Biochemist: The target is a tetratricopeptide repeat protein from Actinomycetes, possibly a single domain: MPLLKKVLTDRVRLLGDEHPDTLTSRANLAAAYWQAGRTNDAIPLLKKVLTDRVRLLGDEHPNTLTSRANLAAAYWQAGRTNDAITLLKKVLTDRVRLLGDEHPDTVAAARVLGVWRAAA

The starting nanobody is: QVQLVESGGGLVQAGGSLRLSCAASRSTFRVYLWGWYRQAPGKQRELVADILSSGSTNYADSVKGRFTIARDNAKNTAYLQMNSLKPEDTAVYYCNADNLREINGNLWGQGTQVTVSS

Structural biologist: All structures and binding effects here are computed predictions, not measurements.

Biochemist: Numbering sequentially along each chain, the first step swaps binder T to D at position 57 and D to Y at 98. Does the variant retain less affinity than the start?

Structural biologist: Yes, far less is predicted. T57's backbone hydrogen-bonds to target R111, while D98 forms salt bridges with target K89 and R117. The variant has no reliable pose. Tyrosine cannot replace that charge pairing, though either swap could be responsible.

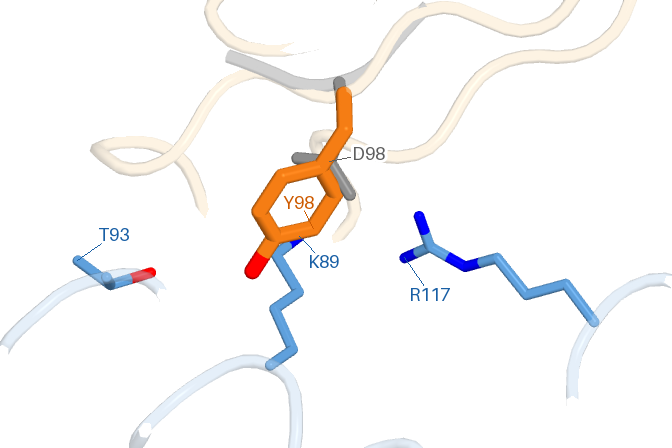
D to Y at 98, overlaid on the earlier pose near target K89, T93 and R117, with the old side chain gray, the new orange and target residues blue. Each close-up shows one of several predicted models, with close polar atoms joined by dashes; the discussion ignores those that don't recur across predictions.

Biochemist: Do L to F at 52 and L to V at 100 represent an improvement?

Structural biologist: No, a predicted regression. L52 rests against target D101 and A110, and L100 against target K89 and L92. The new contacts are uncertain, but leucine's shape may matter at either site.

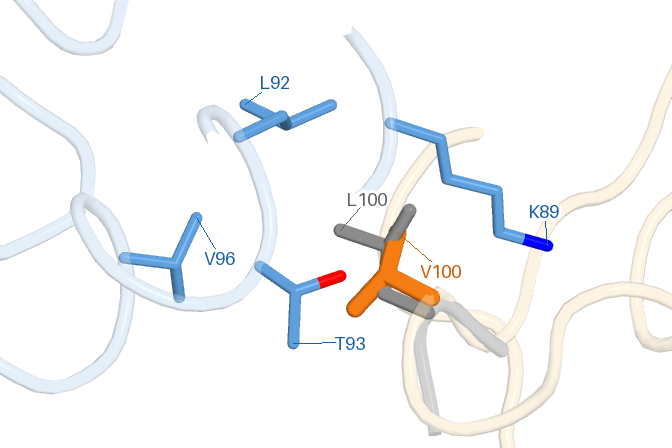
L to V at 100, with target K89, L92, T93 and V96.

Biochemist: With S to K at 53, can the variant out-bind the start?

Structural biologist: No, it is predicted to fall short. S53 hydrogen-bonds to target D101. Lysine might seem suited to that acid, but without a dependable pose the loss is unexplained.

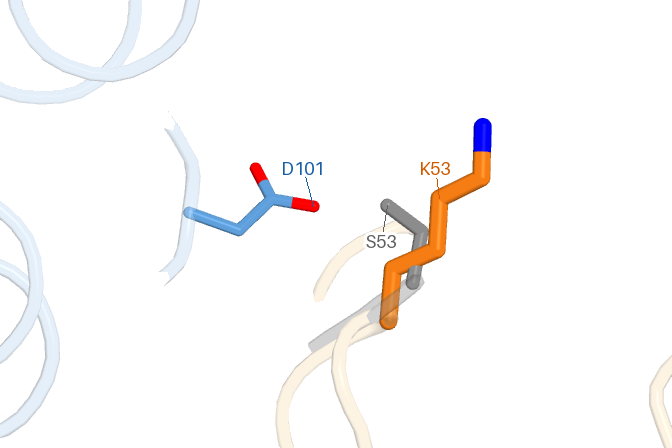
S to K at 53, with target D101.

Biochemist: Is the binder improved by L to V at 52 and N to Q at 96?

Structural biologist: It appears not; modelled binding worsens and the pose is uncertain. Shorter valine may not reach target D101 and A110 as leucine does. N96 only grazes target R117, but its swap could contribute.

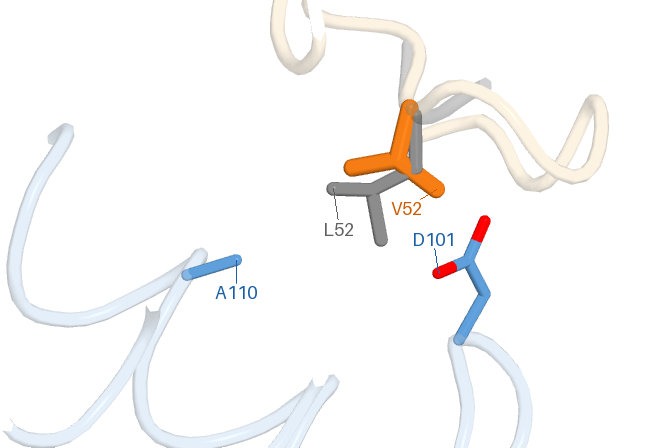
L to V at 52, overlaid on the earlier pose near target D101 and A110.

Biochemist: With D to N at 98 and L to N at 100, does it retain less affinity?

Structural biologist: Yes, much less in the prediction, with no clear placement. Neutral asparagine cannot keep the salt bridges to target K89 and R117, and it offers less nonpolar surface than leucine to target L92. Either loss could matter.

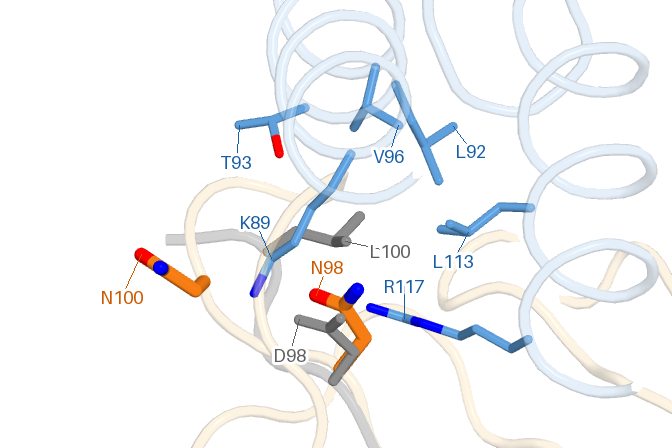
D to N at 98 and L to N at 100, overlaid on the earlier pose near target K89, L92 and R117.

Biochemist: Are L to Q at 33 and L to N at 100 an improvement?

Structural biologist: No, a large computed regression. L33 lightly brushes target L92, L113 and R117, and L100 also meets target L92. The new arrangement is unresolved, but polar amides plausibly suit this hydrophobic patch poorly.

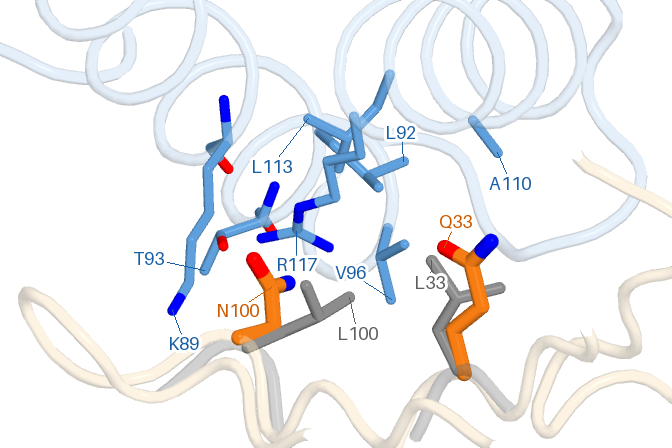
L to Q at 33 and L to N at 100, overlaid on the earlier pose near target K89, L92 and L113.

Biochemist: Can a variant with Y to D at 32 and D to E at 98 out-bind the start?

Structural biologist: No, the prediction is a tie, so neither swap is kept. Y32 lies against target V96 and hydrogen-bonds to target D101, whereas D32 makes no lasting contact. E98 preserves the salt bridges and also reaches target L113, and binder I103 gains a backbone hydrogen bond to target K89. Gains and losses may cancel.

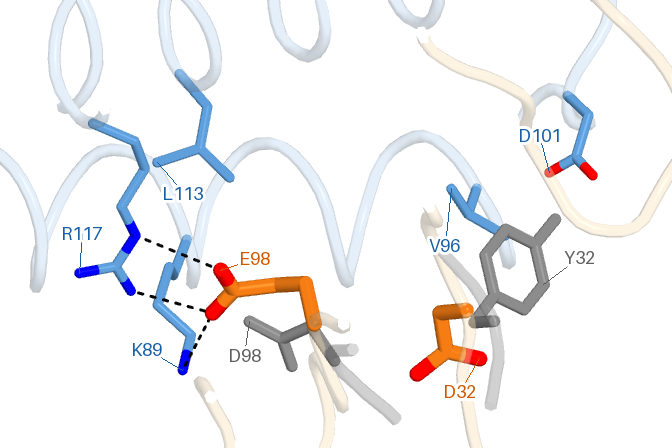
Y to D at 32 and D to E at 98, with target K89, V96, D101, L113 and R117.

Biochemist: Is the binder improved by G to I at 105 and N to W at 106?

Structural biologist: It appears not; predicted binding worsens sharply. G105 skims target K89, and N106 leans on target R117. Larger side chains may crowd this spot, though there is no trustworthy pose to confirm it.

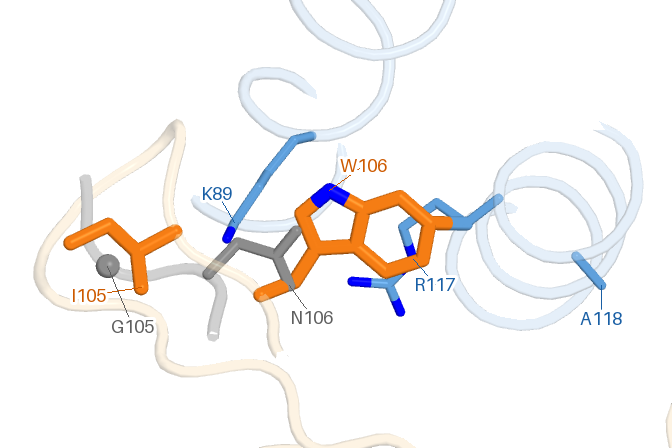
G to I at 105 and N to W at 106, with target K89, R117 and A118.

Biochemist: With E to I at 102 and G to I at 105, does the binder retain less affinity?

Structural biologist: Yes, far less is expected, and its placement is unclear. Binder E102 hydrogen-bonds to target K89 through its backbone. Branched isoleucines, especially in place of flexible glycine, might distort the CDR3 loop presenting that bond.

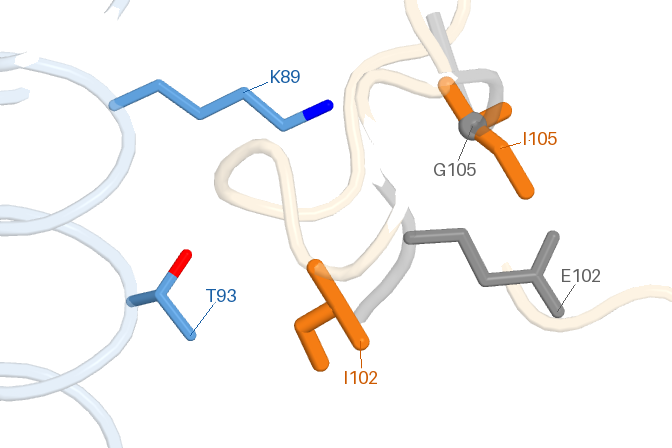
E to I at 102 and G to I at 105, overlaid on the earlier pose near target K89 and T93.

Biochemist: Does D to N at 50 represent an improvement?

Structural biologist: No, a steep predicted regression. D50 forms a salt bridge with target R111. Asparagine loses the charge and perhaps cannot reach alternative partners, although its contacts are unresolved.

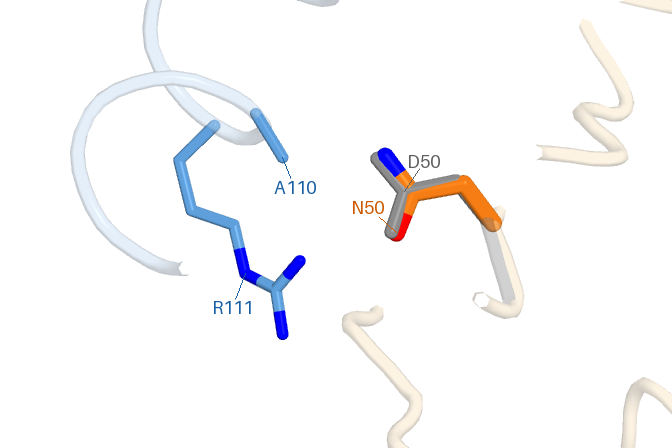
D to N at 50, overlaid on the earlier pose near target A110 and R111.

Biochemist: With Y to V at 32 and L to N at 33, can it out-bind the start?

Structural biologist: No, it falls far short in the model, without a settled pose. Valine cannot make tyrosine's hydrogen bond to target D101, and asparagine puts polarity near target L92 and L113. The earlier tie without Y32 casts suspicion on position 33, but neither swap is isolated.

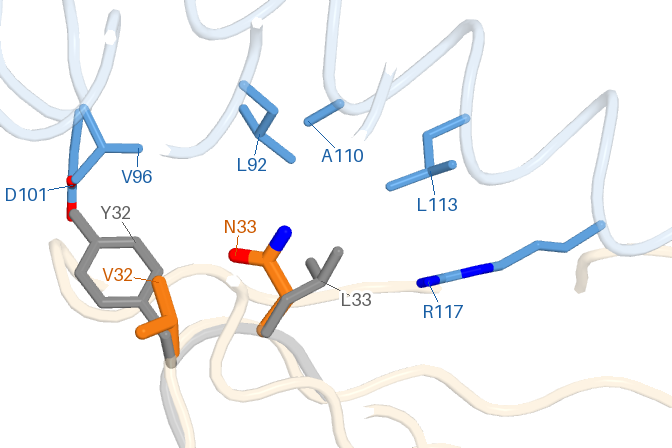
Y to V at 32 and L to N at 33, overlaid on the earlier pose near target L92, V96, D101 and L113.

Biochemist: Is the binder improved by S to N at 54 and E to L at 102?

Structural biologist: It appears not; computed binding is much worse. S54 hydrogen-bonds to target D101 through backbone and side chain, a fit asparagine may disturb. Leucine could also shift the backbone bond to target K89. The uncertain pose leaves both possibilities open.

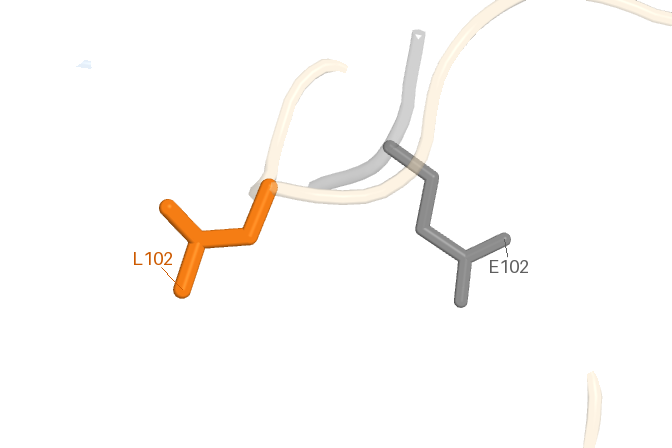
E to L at binder position 102, overlaid on the earlier pose, with no target residue close enough to draw.

Biochemist: With D to Q at 50 and E to D at 102, does it retain less affinity?

Structural biologist: No, it is predicted to hold far more, making this the best design so far. Q50 trades the salt bridge for hydrogen bonds to the backbone of target A110 and R111. Binder N58 moves its hydrogen bond from target R111 to the backbone of target V107, while D102 keeps the backbone bond to target K89. Glutamine's extra reach over asparagine may help, but the swaps share the credit.

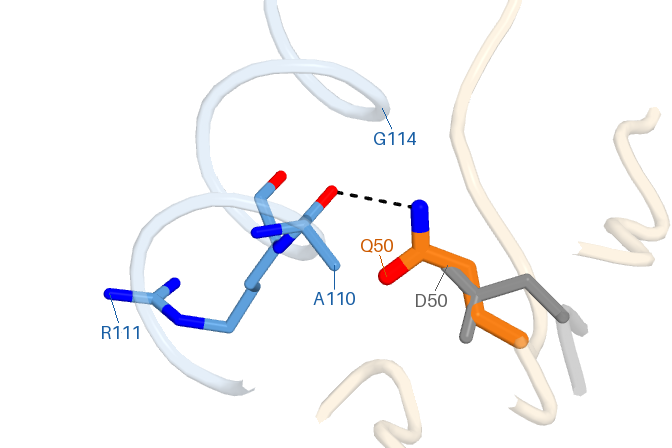
D to Q at 50, with target A110, R111 and G114.

Biochemist: Carrying both forward, is S to D at 56 an improvement?

Structural biologist: No, a large predicted regression. S56 sits at the edge of target D101, E102 and V107. Those acids may repel aspartate, though the variant cannot be placed reliably.

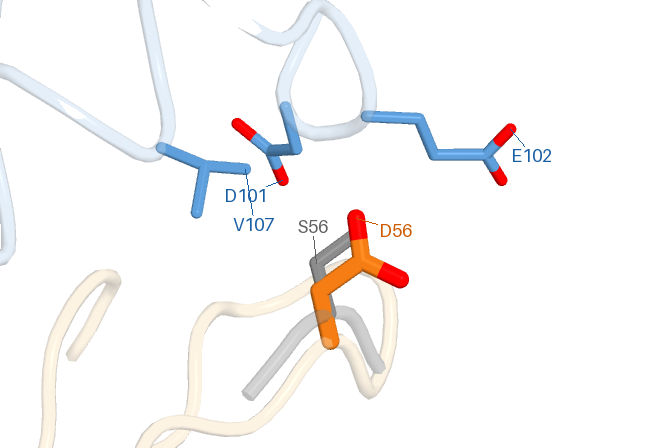
S to D at 56, with target D101, E102 and V107.

Biochemist: With S to K at 53 on this background, can it out-bind the best design so far?

Structural biologist: Yes, the prediction says it can, so the swap stays. K53 keeps a backbone hydrogen bond to target D101 but loses serine's side-chain bond. Binder L52 gains contact with target V107, while binder S54 stops packing against target D101. No salt bridge appears, so the contacts do not fully explain why this swap now helps.

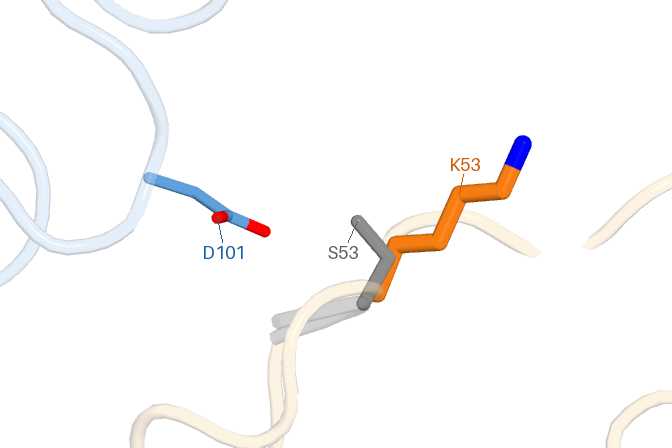
S to K at 53, beside target D101.

Biochemist: Is that binder improved by Q to H at 50 and L to N at 52?

Structural biologist: It appears not; predicted binding drops greatly, with no credible pose. Histidine may miss glutamine's bonds to the target backbone, and asparagine may forfeit leucine's packing against target V107 and A110.

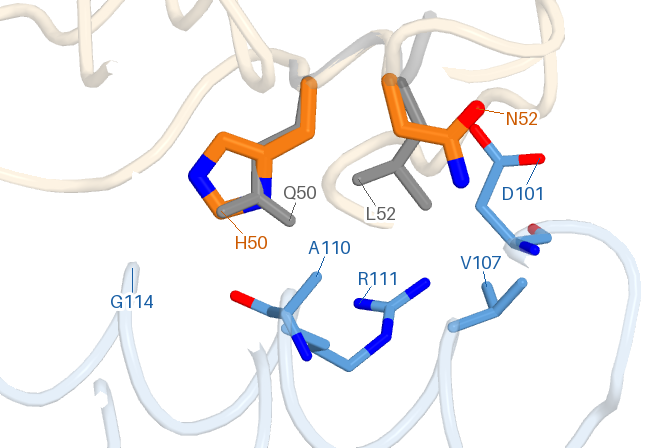
Q to H at 50 and L to N at 52, overlaid on the earlier pose near target D101, V107, A110 and R111.

Biochemist: Which design is best overall?

Structural biologist: The one carrying D to Q at 50, S to K at 53 and E to D at 102. It has a confidently modelled interface and far better predicted binding than the start: QVQLVESGGGLVQAGGSLRLSCAASRSTFRVYLWGWYRQAPGKQRELVAQILKSGSTNYADSVKGRFTIARDNAKNTAYLQMNSLKPEDTAVYYCNADNLRDINGNLWGQGTQVTVSS

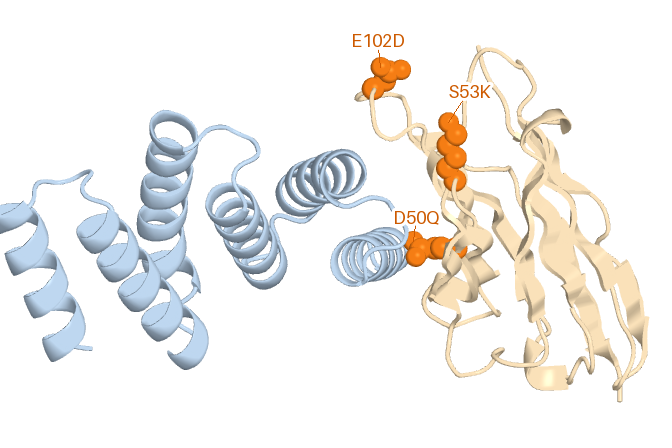
The whole final complex, target pale blue and binder pale orange, with side chains that differ from the start as orange spheres.

Biochemist: What does this target want from a binder?

Structural biologist: In CDR3, the predictions favor an acid at 98 bridging target K89 and R117, leucine at 100 against target L92, and a backbone bond from 102 to target K89. In CDR2, they favor glutamine at 50 reaching the target backbone, seen only together with aspartate at 102, and leucine at 52 against target V107 and A110. Binder Y32, K53, S54 and S56 surround target D101 with hydrogen bonds, though lysine helps only after the swaps at 50 and 102. Framework Y37, R45 and L47 cover the target helix around G114 and A118.

They disfavor asparagine at 50 and aspartate at 56. With less certainty, because the swaps come paired, they also argue against neutralizing 98, making the leucines at 33, 52 or 100 polar, and adding bulk at 105 and 106.